Stepwise changes to a minibinder against a phosphatase

The target is a phosphatase, or possibly one domain of it.

Target sequence: MKKLLIAGLISFGMVGTSHAAISSTVAELSAVDAMENVMIINNAIPDEIMEDSHMIAYGAVTQLTAKIDKSIANGLNENVPCEIITSVLTTQNFTPWLKSIQKVHSTAADRSNEKLVSALATYTLAKCTEIKD

The site is mostly helical. Target residues V80, I85, V88 and L89 form a nonpolar patch beside N74 and G75. Further along, target Q92 leads to a second patch around P96 and W97. The target's K67, K70 and K99 supply positive charges, and its E78 a negative one.

Starting binder, 77 residues: MKSKDERIANWLLDVLEDMTEDFVKLRPHIDPSDREEIKQFFRDYLAMIKELAKKHGDDLAKRVEKAEKDFDLDFSQ

Modelled complex:
């Protein structure tokens, strides 16, 4: 299995322990903060618009969550369990996009990428669960 | 009426098509070594779908076979 697939499964399992569920709205806000860090670390935001970094990250996240929401709906229409939907989408849908912006190869960059993947996995499970209920 | 495994496999193929569209569009911005990692990931993903699709009829088997052929053509660069 690929590193991103394994990391997603581990993070997913830990979120699934007896803690209160996080709403998809809260999870999306966490994903925006994580995306902002990824974009800054990878020099994806020009200096002259750095003050807009949070809004730029919000725009990027909403593009990804729109794709996630569509794929969740399609998966639920096929009665795919939310656990499978979350595992697949958090490792598959983001890989080409993440690699297209990943220009810095450091421990800090790797941690920022892992935080973003974890936040999107939390969003996906929360959203899938909310739509299913 | 489709089985649970057949429905999951069809959905996984839908996700693969979306990822392939993204990869083809984003390829110029992805480092060559990362492209090879993505290709290997897609191979592993297809292998999972093929295993899930086992024993579930000719239509799904044909879809998997087409996806393998399309992968070879799209990612031969």
């Amino acid at each position: 299995m690929k590193k991103l697939l394994i990391a997603g499964l581990i993070s997913f399992g830990m979120v699934g322990t007896s803690h209160a569920a996080i709403s998809s709205t809260v999870a999306e806000l966490s994903a925006v903060d994580a995306m902002e860090n990824v974009m800054i670390i990878n020099n994806a935001i020009p200096d002259e618009i750095m003050e807009d970094s949070h809004m730029i990250a919000y725009g990027a996240v909403t593009q990804l969550t729109a794709k996630i929401d569509k794929s969740i709906a399609n998966g639920l229409n096929e009665n795919v369990p939310c656990e499978i939907i979350t595992s697949v989408l958090t490792t598959q849908n983001f890989t080409p996009w993440l690699k297209s912006i990943q220009k810095v190869h450091s421990t800090a960059a790797d941690r920022s990428n892992e935080k973003l993947v974890s936040a999107l996995a939390t969003y996906t499970l929360a959203k899938c669960t909310e739509i299913k209920d | 009426m489709k089985s649970k495994d057949e429905r999951i496999a069809n959905w996984l193929l839908d996700v693969l098509e979306d990822m392939t569209e993204d990869f083809v569009k984003l390829r110029p911005h992805i480092d060559p070594s990362d492209r090879e990692e993505i290709k290997q990931f897609f191979r592993d993903y297809l292998a999972m779908i093929k295993e899930l699709a086992k024993k579930h009829g000719d239509d799904l088997a044909k879809r998997v076979e087409k996806a393998e052929k399309d992968f070879d053509l799209d990612f031969s660069q």

At the start, binder helix 1 runs along both patches, while helix 2 meets the target between V88 and K99. Every structure and outcome here comes from computational prediction, and none from an experiment. Each step changes the incumbent, the best design so far, and is compared with it. Changes always refer to binder residues.

Step 1. W11L+F41M is far inferior to the starting design by the score. In helix 1, binder W11 covers the target's nonpolar patch and hydrogen bonds to the backbone of target S71. In helix 2, binder F41 rests against target T91 and Q92. The variant cannot be placed reliably, so its contacts are unknown. Both replacements stay hydrophobic but give up a broad, flat ring, which suggests a loss of fit, although either change could be responsible. The starting design remains the incumbent.

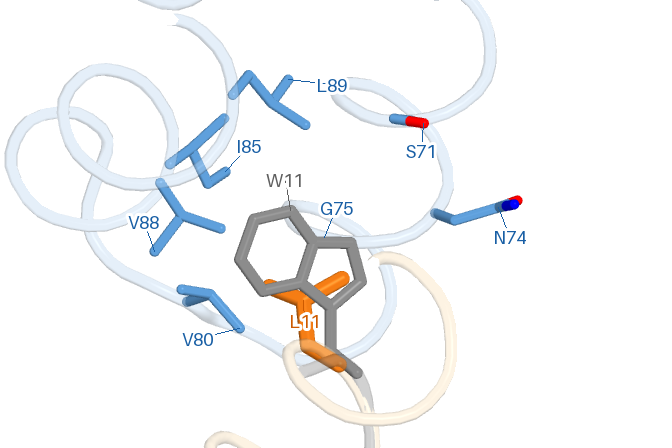
W11L is laid onto the earlier design's pose, with the old side chain in gray, the new one in orange and target residues, including S71, V80, I85 and V88, in blue. Only one of the repeated predictions is pictured each time, with dashes for its possible hydrogen bonds; the text follows the consensus of the predictions, so the two can differ.

Step 2. I38T+F41N is about level with the incumbent by the score. Binder I38 and F41, both in helix 2, lie against target T95 and K99 and target T91 and Q92, respectively. The smaller, more polar T38 only grazes the same pair, and N41 just reaches target Q92. Losing this packing costs little, so these two side chains probably do not anchor the interface. Neither change is kept.

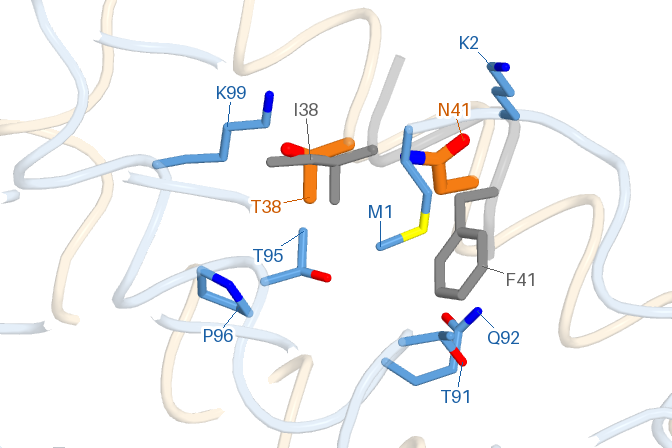
I38T+F41N is shown with target residues including T91, Q92, T95 and K99.

Step 3. I38N alone is inferior by the score. The isoleucine lies against target T95 and K99, whereas the asparagine variant has no dependable placement. Threonine, tolerated alongside F41N, shares isoleucine's branching near the backbone and retains a methyl group. Asparagine has neither feature, which may matter beside the carbon chain of a lysine, but the different residue at binder position 41 clouds the comparison. I38 stays.

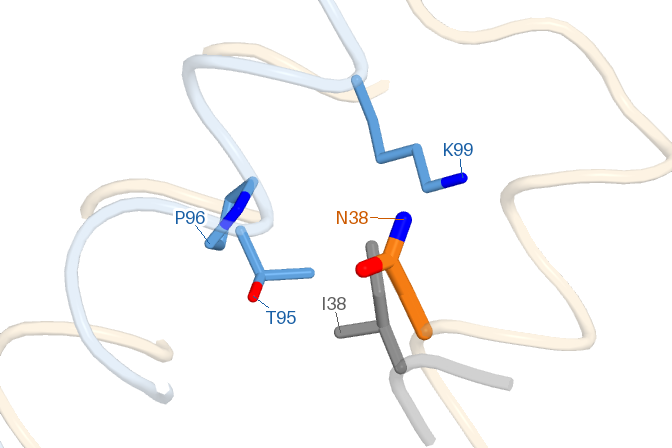
I38N is shown beside target T95, P96 and K99.

Step 4. D22N leaves the design far inferior by the score. Binder D22, in helix 1, forms a salt bridge with target K67, and with asparagine there the predicted arrangement becomes uncertain. The two side chains are nearly the same size and shape, but the amide is neutral. Since nothing else changes, the lost negative charge is the likeliest cause. The incumbent keeps D22.

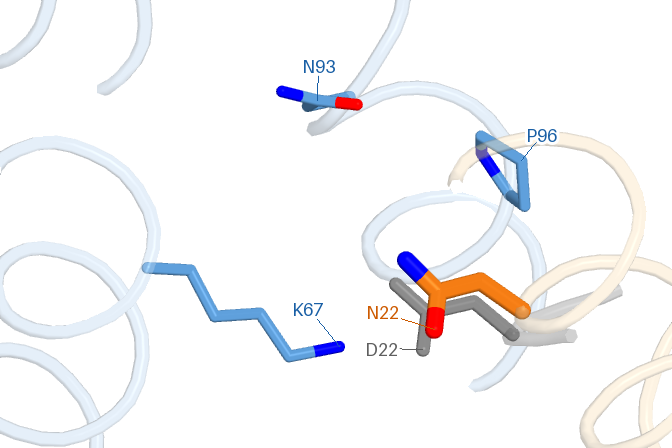
D22N appears with target K67, N93 and P96.

Step 5. With D18Y+Y45R, the design is far inferior by the score. Binder D18 in helix 1 only brushes target S71, while binder Y45 in helix 2 lies on target V88 and Q92. The new contacts cannot be read with confidence. Removing an acid and adding an arginine makes the binder more positive, which plausibly suits a lysine-rich site poorly, though the bulk of Y18 could also contribute. Both changes are dropped.

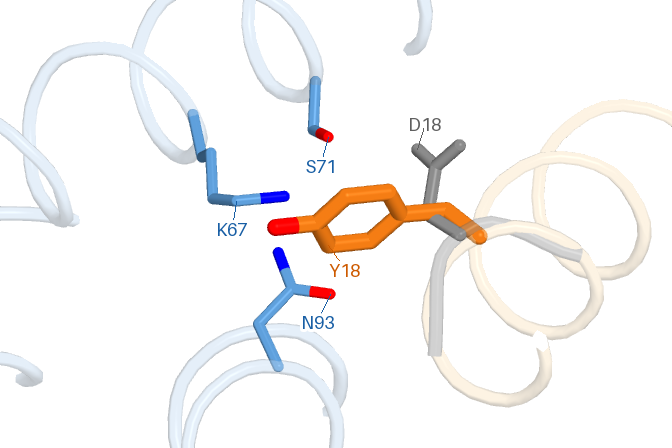
D18Y is overlaid on the earlier design's pose near target K67, S71 and N93.

Step 6. W11I+M19H proves far inferior by the score. Both positions are in helix 1, with binder W11 on the nonpolar patch and binder M19 against target Q92. No trustworthy complex emerges for the variant. Isoleucine may cover too little of the patch, as leucine may in step 1, and histidine is stiffer and more polar than methionine. The two effects cannot be separated, and the incumbent stands.

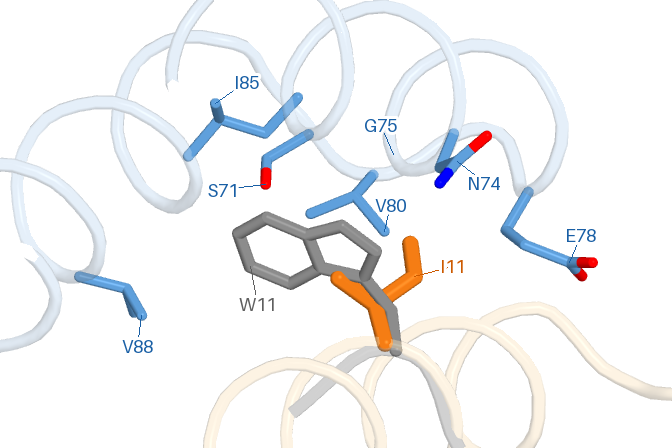
W11I is laid onto the earlier design's pose among target residues including G75, V80, I85 and V88.

Step 7. V15I+L26R gives a design that is far inferior by the score. In helix 1, binder V15 touches target V88, L89 and Q92, and binder L26 touches target P96, W97 and S100. The variant's position on the target is unresolved. An extra carbon at position 15 could crowd a close contact, while arginine at 26 would bring a charge to a largely nonpolar surface. Either might explain the result, and neither is carried forward.

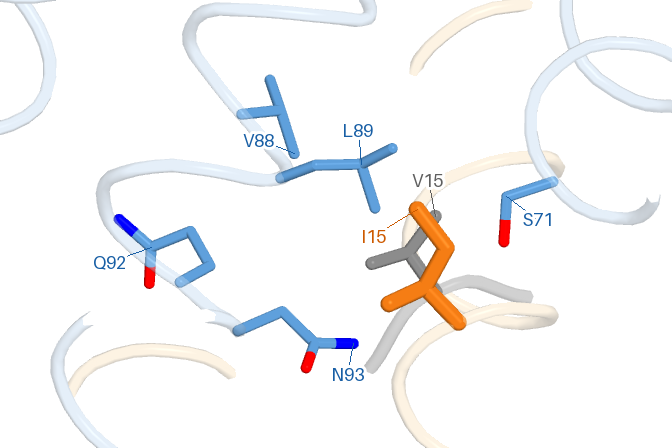
V15I is shown with target residues including V88, L89 and Q92.

Step 8. E37T+Q40Y is, by the score, far inferior to the incumbent. In helix 2, binder E37 pairs with the charge of target K99, while binder Q40 has no consistent partner on the target. The prediction for the variant is too uncertain to assign contacts. Threonine cannot make that salt bridge and is less favorable in a helix than glutamate, so E37T is a reasonable suspect, but the added tyrosine is not ruled out. Both are discarded.

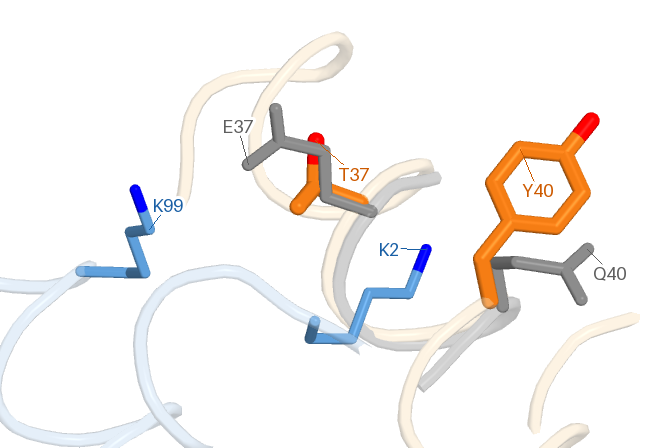
E37T+Q40Y is overlaid on the earlier design's pose with target K2 and K99.

Step 9. I30L+I38H comes out far inferior by the score. Binder I30, in the loop between helices 1 and 2, sits against target P96, K99 and S100, and binder I38 meets target T95 and K99. The variant finds no well-defined placement. Leucine changes the side-chain shape in the loop, and histidine, like asparagine, puts a polar group without isoleucine's branching at 38. Either could disturb this end of the interface. The starting design is still the incumbent.

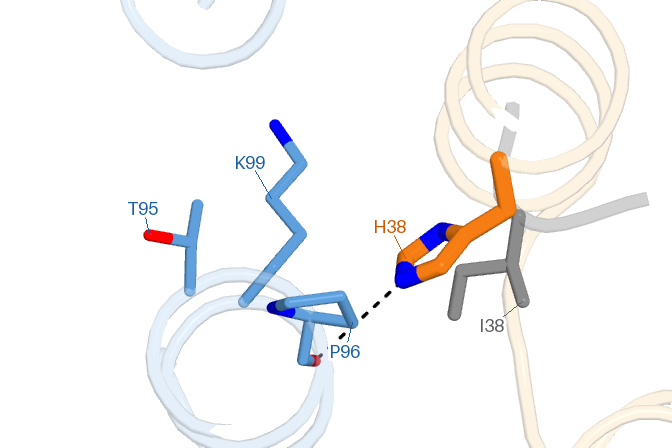
I38H is drawn next to target T95, P96 and K99.

Step 10. W11F+L26N ranks as far inferior by the score. Binder W11 and L26 hold helix 1 against the target's two patches, and the variant yields no reliable contacts to compare. Phenylalanine keeps an aromatic ring but cannot donate the hydrogen bond to target S71. Asparagine removes hydrophobic surface opposite target P96 and W97. This step alone cannot say which loss matters, and the pair is set aside.

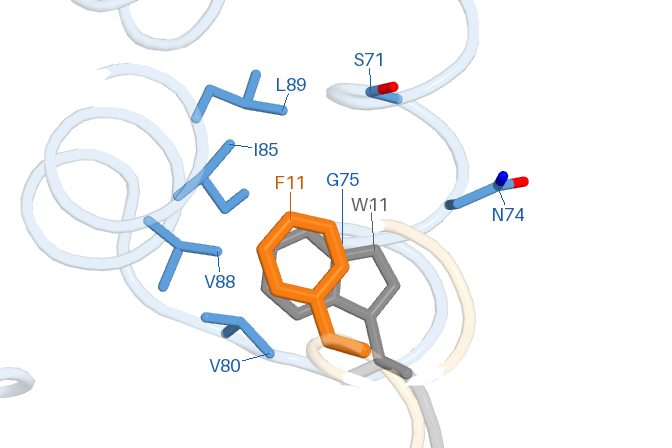
W11F is shown among target residues including S71, V80, I85 and L89.

Step 11. W11F+Y45F is superior by the score and becomes the incumbent. Binder F11 still covers target G75, V80, I85, V88 and L89, though it gives up the hydrogen bond to S71 and the contact with N74. Binder F45 keeps target Q92 but leaves V88, and binder V15 loses target L89. These losses do not explain the gain, and neither change can take sole credit. The tryptophan's hydrogen bond is evidently dispensable here, and L26N now looks the likelier problem in step 10.

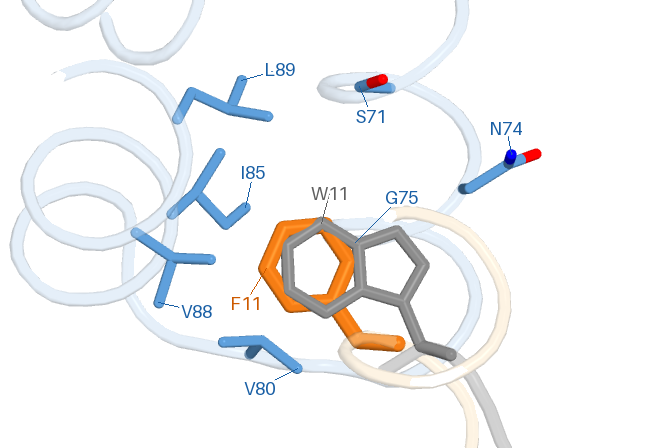
W11F is drawn with target residues including G75, V80, I85, V88 and L89.

Step 12. D5M+F11S is far inferior to the new incumbent by the score. Binder D5, early in helix 1, makes no lasting target contact, whereas binder F11 spans the nonpolar patch. The variant cannot be positioned with confidence. Serine is small and polar and probably leaves that patch uncovered, although a cost from D5M is not excluded. Neither change is kept.

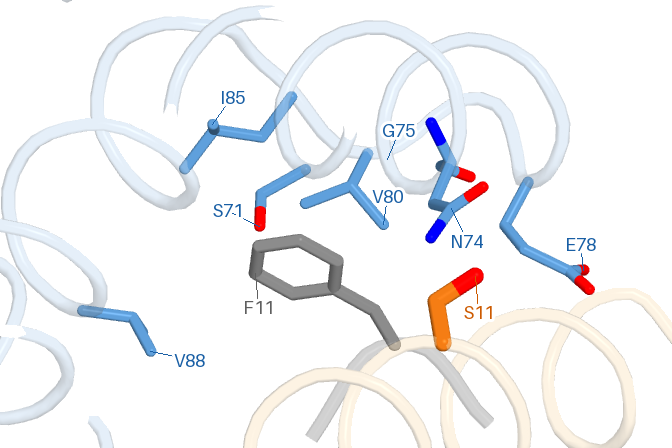
F11S is laid onto the earlier design's pose beside target residues including G75, V80, I85 and V88.

Step 13. F23Y+F41H makes the design superior by the score, and both changes are carried forward. In helix 1, binder Y23 rests on target P96 as the phenylalanine does. In helix 2, binder H41 gives up the packing of F41 against target Q92 and only skims target T95, while neighboring binder F42 gains a contact with target P96. Both changes keep a ring and add polarity, which may suit a partly exposed rim or let helix 2 settle differently. Their separate contributions are unknown.

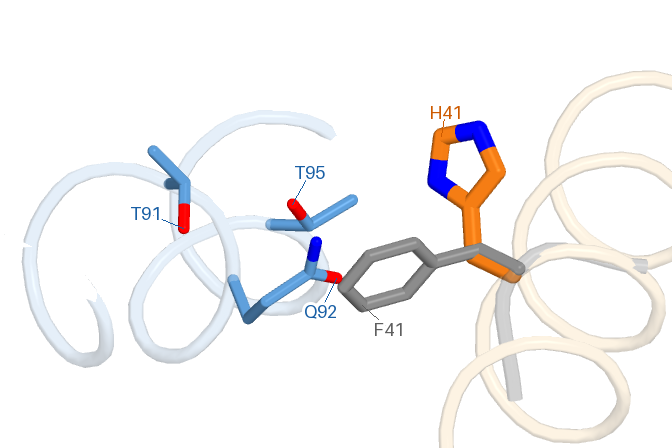
F41H is shown beside target T91, Q92 and T95.

Step 14. D14E+D18Y is far inferior by the score. Both positions are in helix 1, and binder residue 14 makes only glancing contact with target N74 as either acid. In this incumbent, binder D18 forms a salt bridge with target K70. Y18 replaces it with packing against K70 and a hydrogen bond to target N74, and binder R7 gains a contact with target N79. The new contacts apparently do not make up for the lost charge pair. Step 5 points the same way, but D18Y is isolated in neither step. Both aspartates stay.

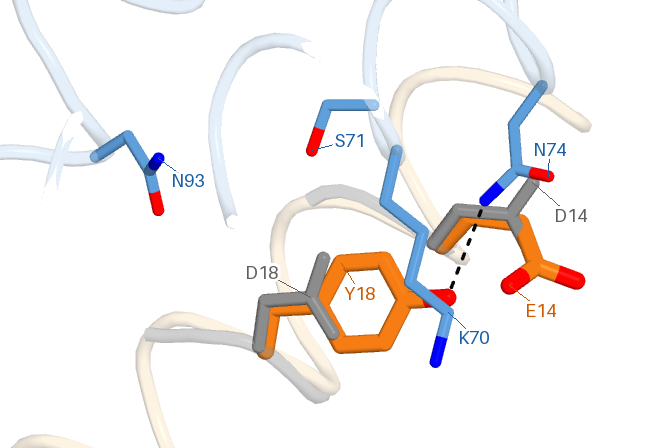
D14E+D18Y appears with target K70, S71, N74 and N93.

Step 15. F11R+D14N also turns out far inferior by the score. Binder F11 lies on target G75, V80, I85 and V88, and binder D14 lightly touches target N74. No credible arrangement is predicted for the variant. Arginine would be costly to bury on a nonpolar patch, and both changes make helix 1 more positive near the target's lysines. F11R is the more probable cause, and the incumbent is unchanged.

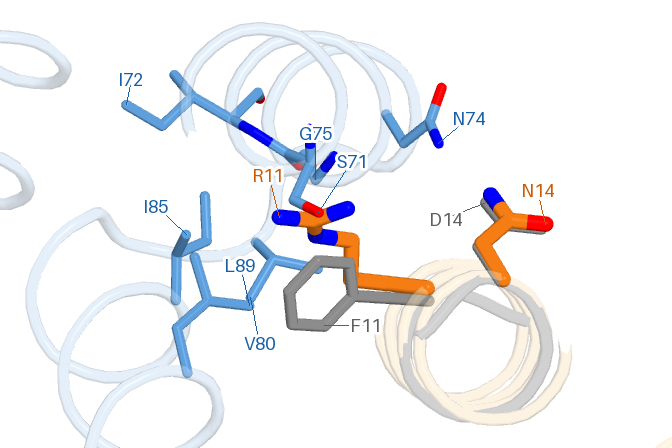
F11R+D14N is overlaid on the earlier design's pose with target residues including N74, G75, V80 and I85.

Step 16. I8L is superior by the score and joins the incumbent. Binder I8, in helix 1, only brushes target I84, and L8 lightly reaches both target V80 and I84. Binder F11 gains contact with target N74, while binder F42 loses target P96. The gain belongs to this single change, although its direct contacts are faint. Leucine favors helices more than isoleucine does, and its shape may let the nearby F11 ring seat better.

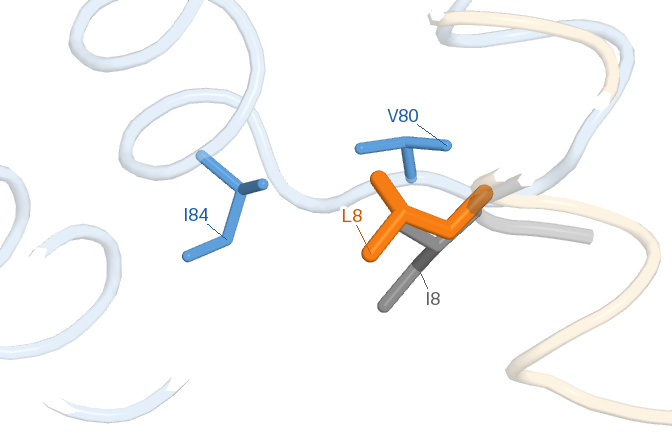
I8L is shown next to target V80 and I84.

The best design overall is the incumbent after step 16, carrying I8L+W11F+F23Y+F41H+Y45F. It is far superior to the start by the score, and its interface is predicted with confidence.

Final sequence: MKSKDERLANFLLDVLEDMTEDYVKLRPHIDPSDREEIKQHFRDFLAMIKELAKKHGDDLAKRVEKAEKDFDLDFSQ

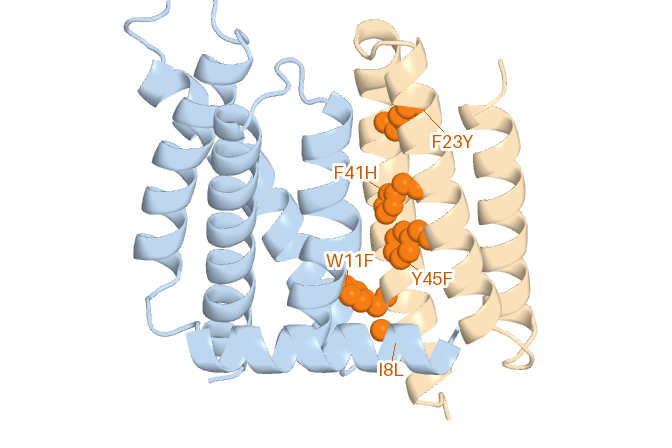
The whole final complex is shown with the target in pale blue, the binder in pale orange and the side chains that differ from the start as orange spheres.

The predictions favor a binder whose helix 1 carries most of the interface. At binder position 11 they favor an aromatic ring over target N74, G75, V80, I85 and V88, and phenylalanine is sufficient. Around it, leucine is preferred to isoleucine at 8, while binder L12 and V15 cover target V88 and L89. Further along, binder M19 lies on target Q92 and N93, and binder Y23 and L26 lie on target W97. Complementary charges flank this largely hydrophobic stripe: binder D22 pairs with target K67, binder D18 with target K70, and binder R7 with target E78. Of these, only D22 is tested by a single change.

Helix 2 appears to accept some polar side chains. In the final model, binder H41 hydrogen bonds to the backbone of target Q92 and touches P96, binder F45 lies against target Q92, and binder I38 meets target S100. The predictions argue most directly against neutralizing binder D22 or placing asparagine at 38. With less certainty, because the evidence comes from paired changes, they disfavor aliphatic, small polar or charged side chains at binder position 11, polar or charged ones at 26, and loss of the acids at 18 and 37.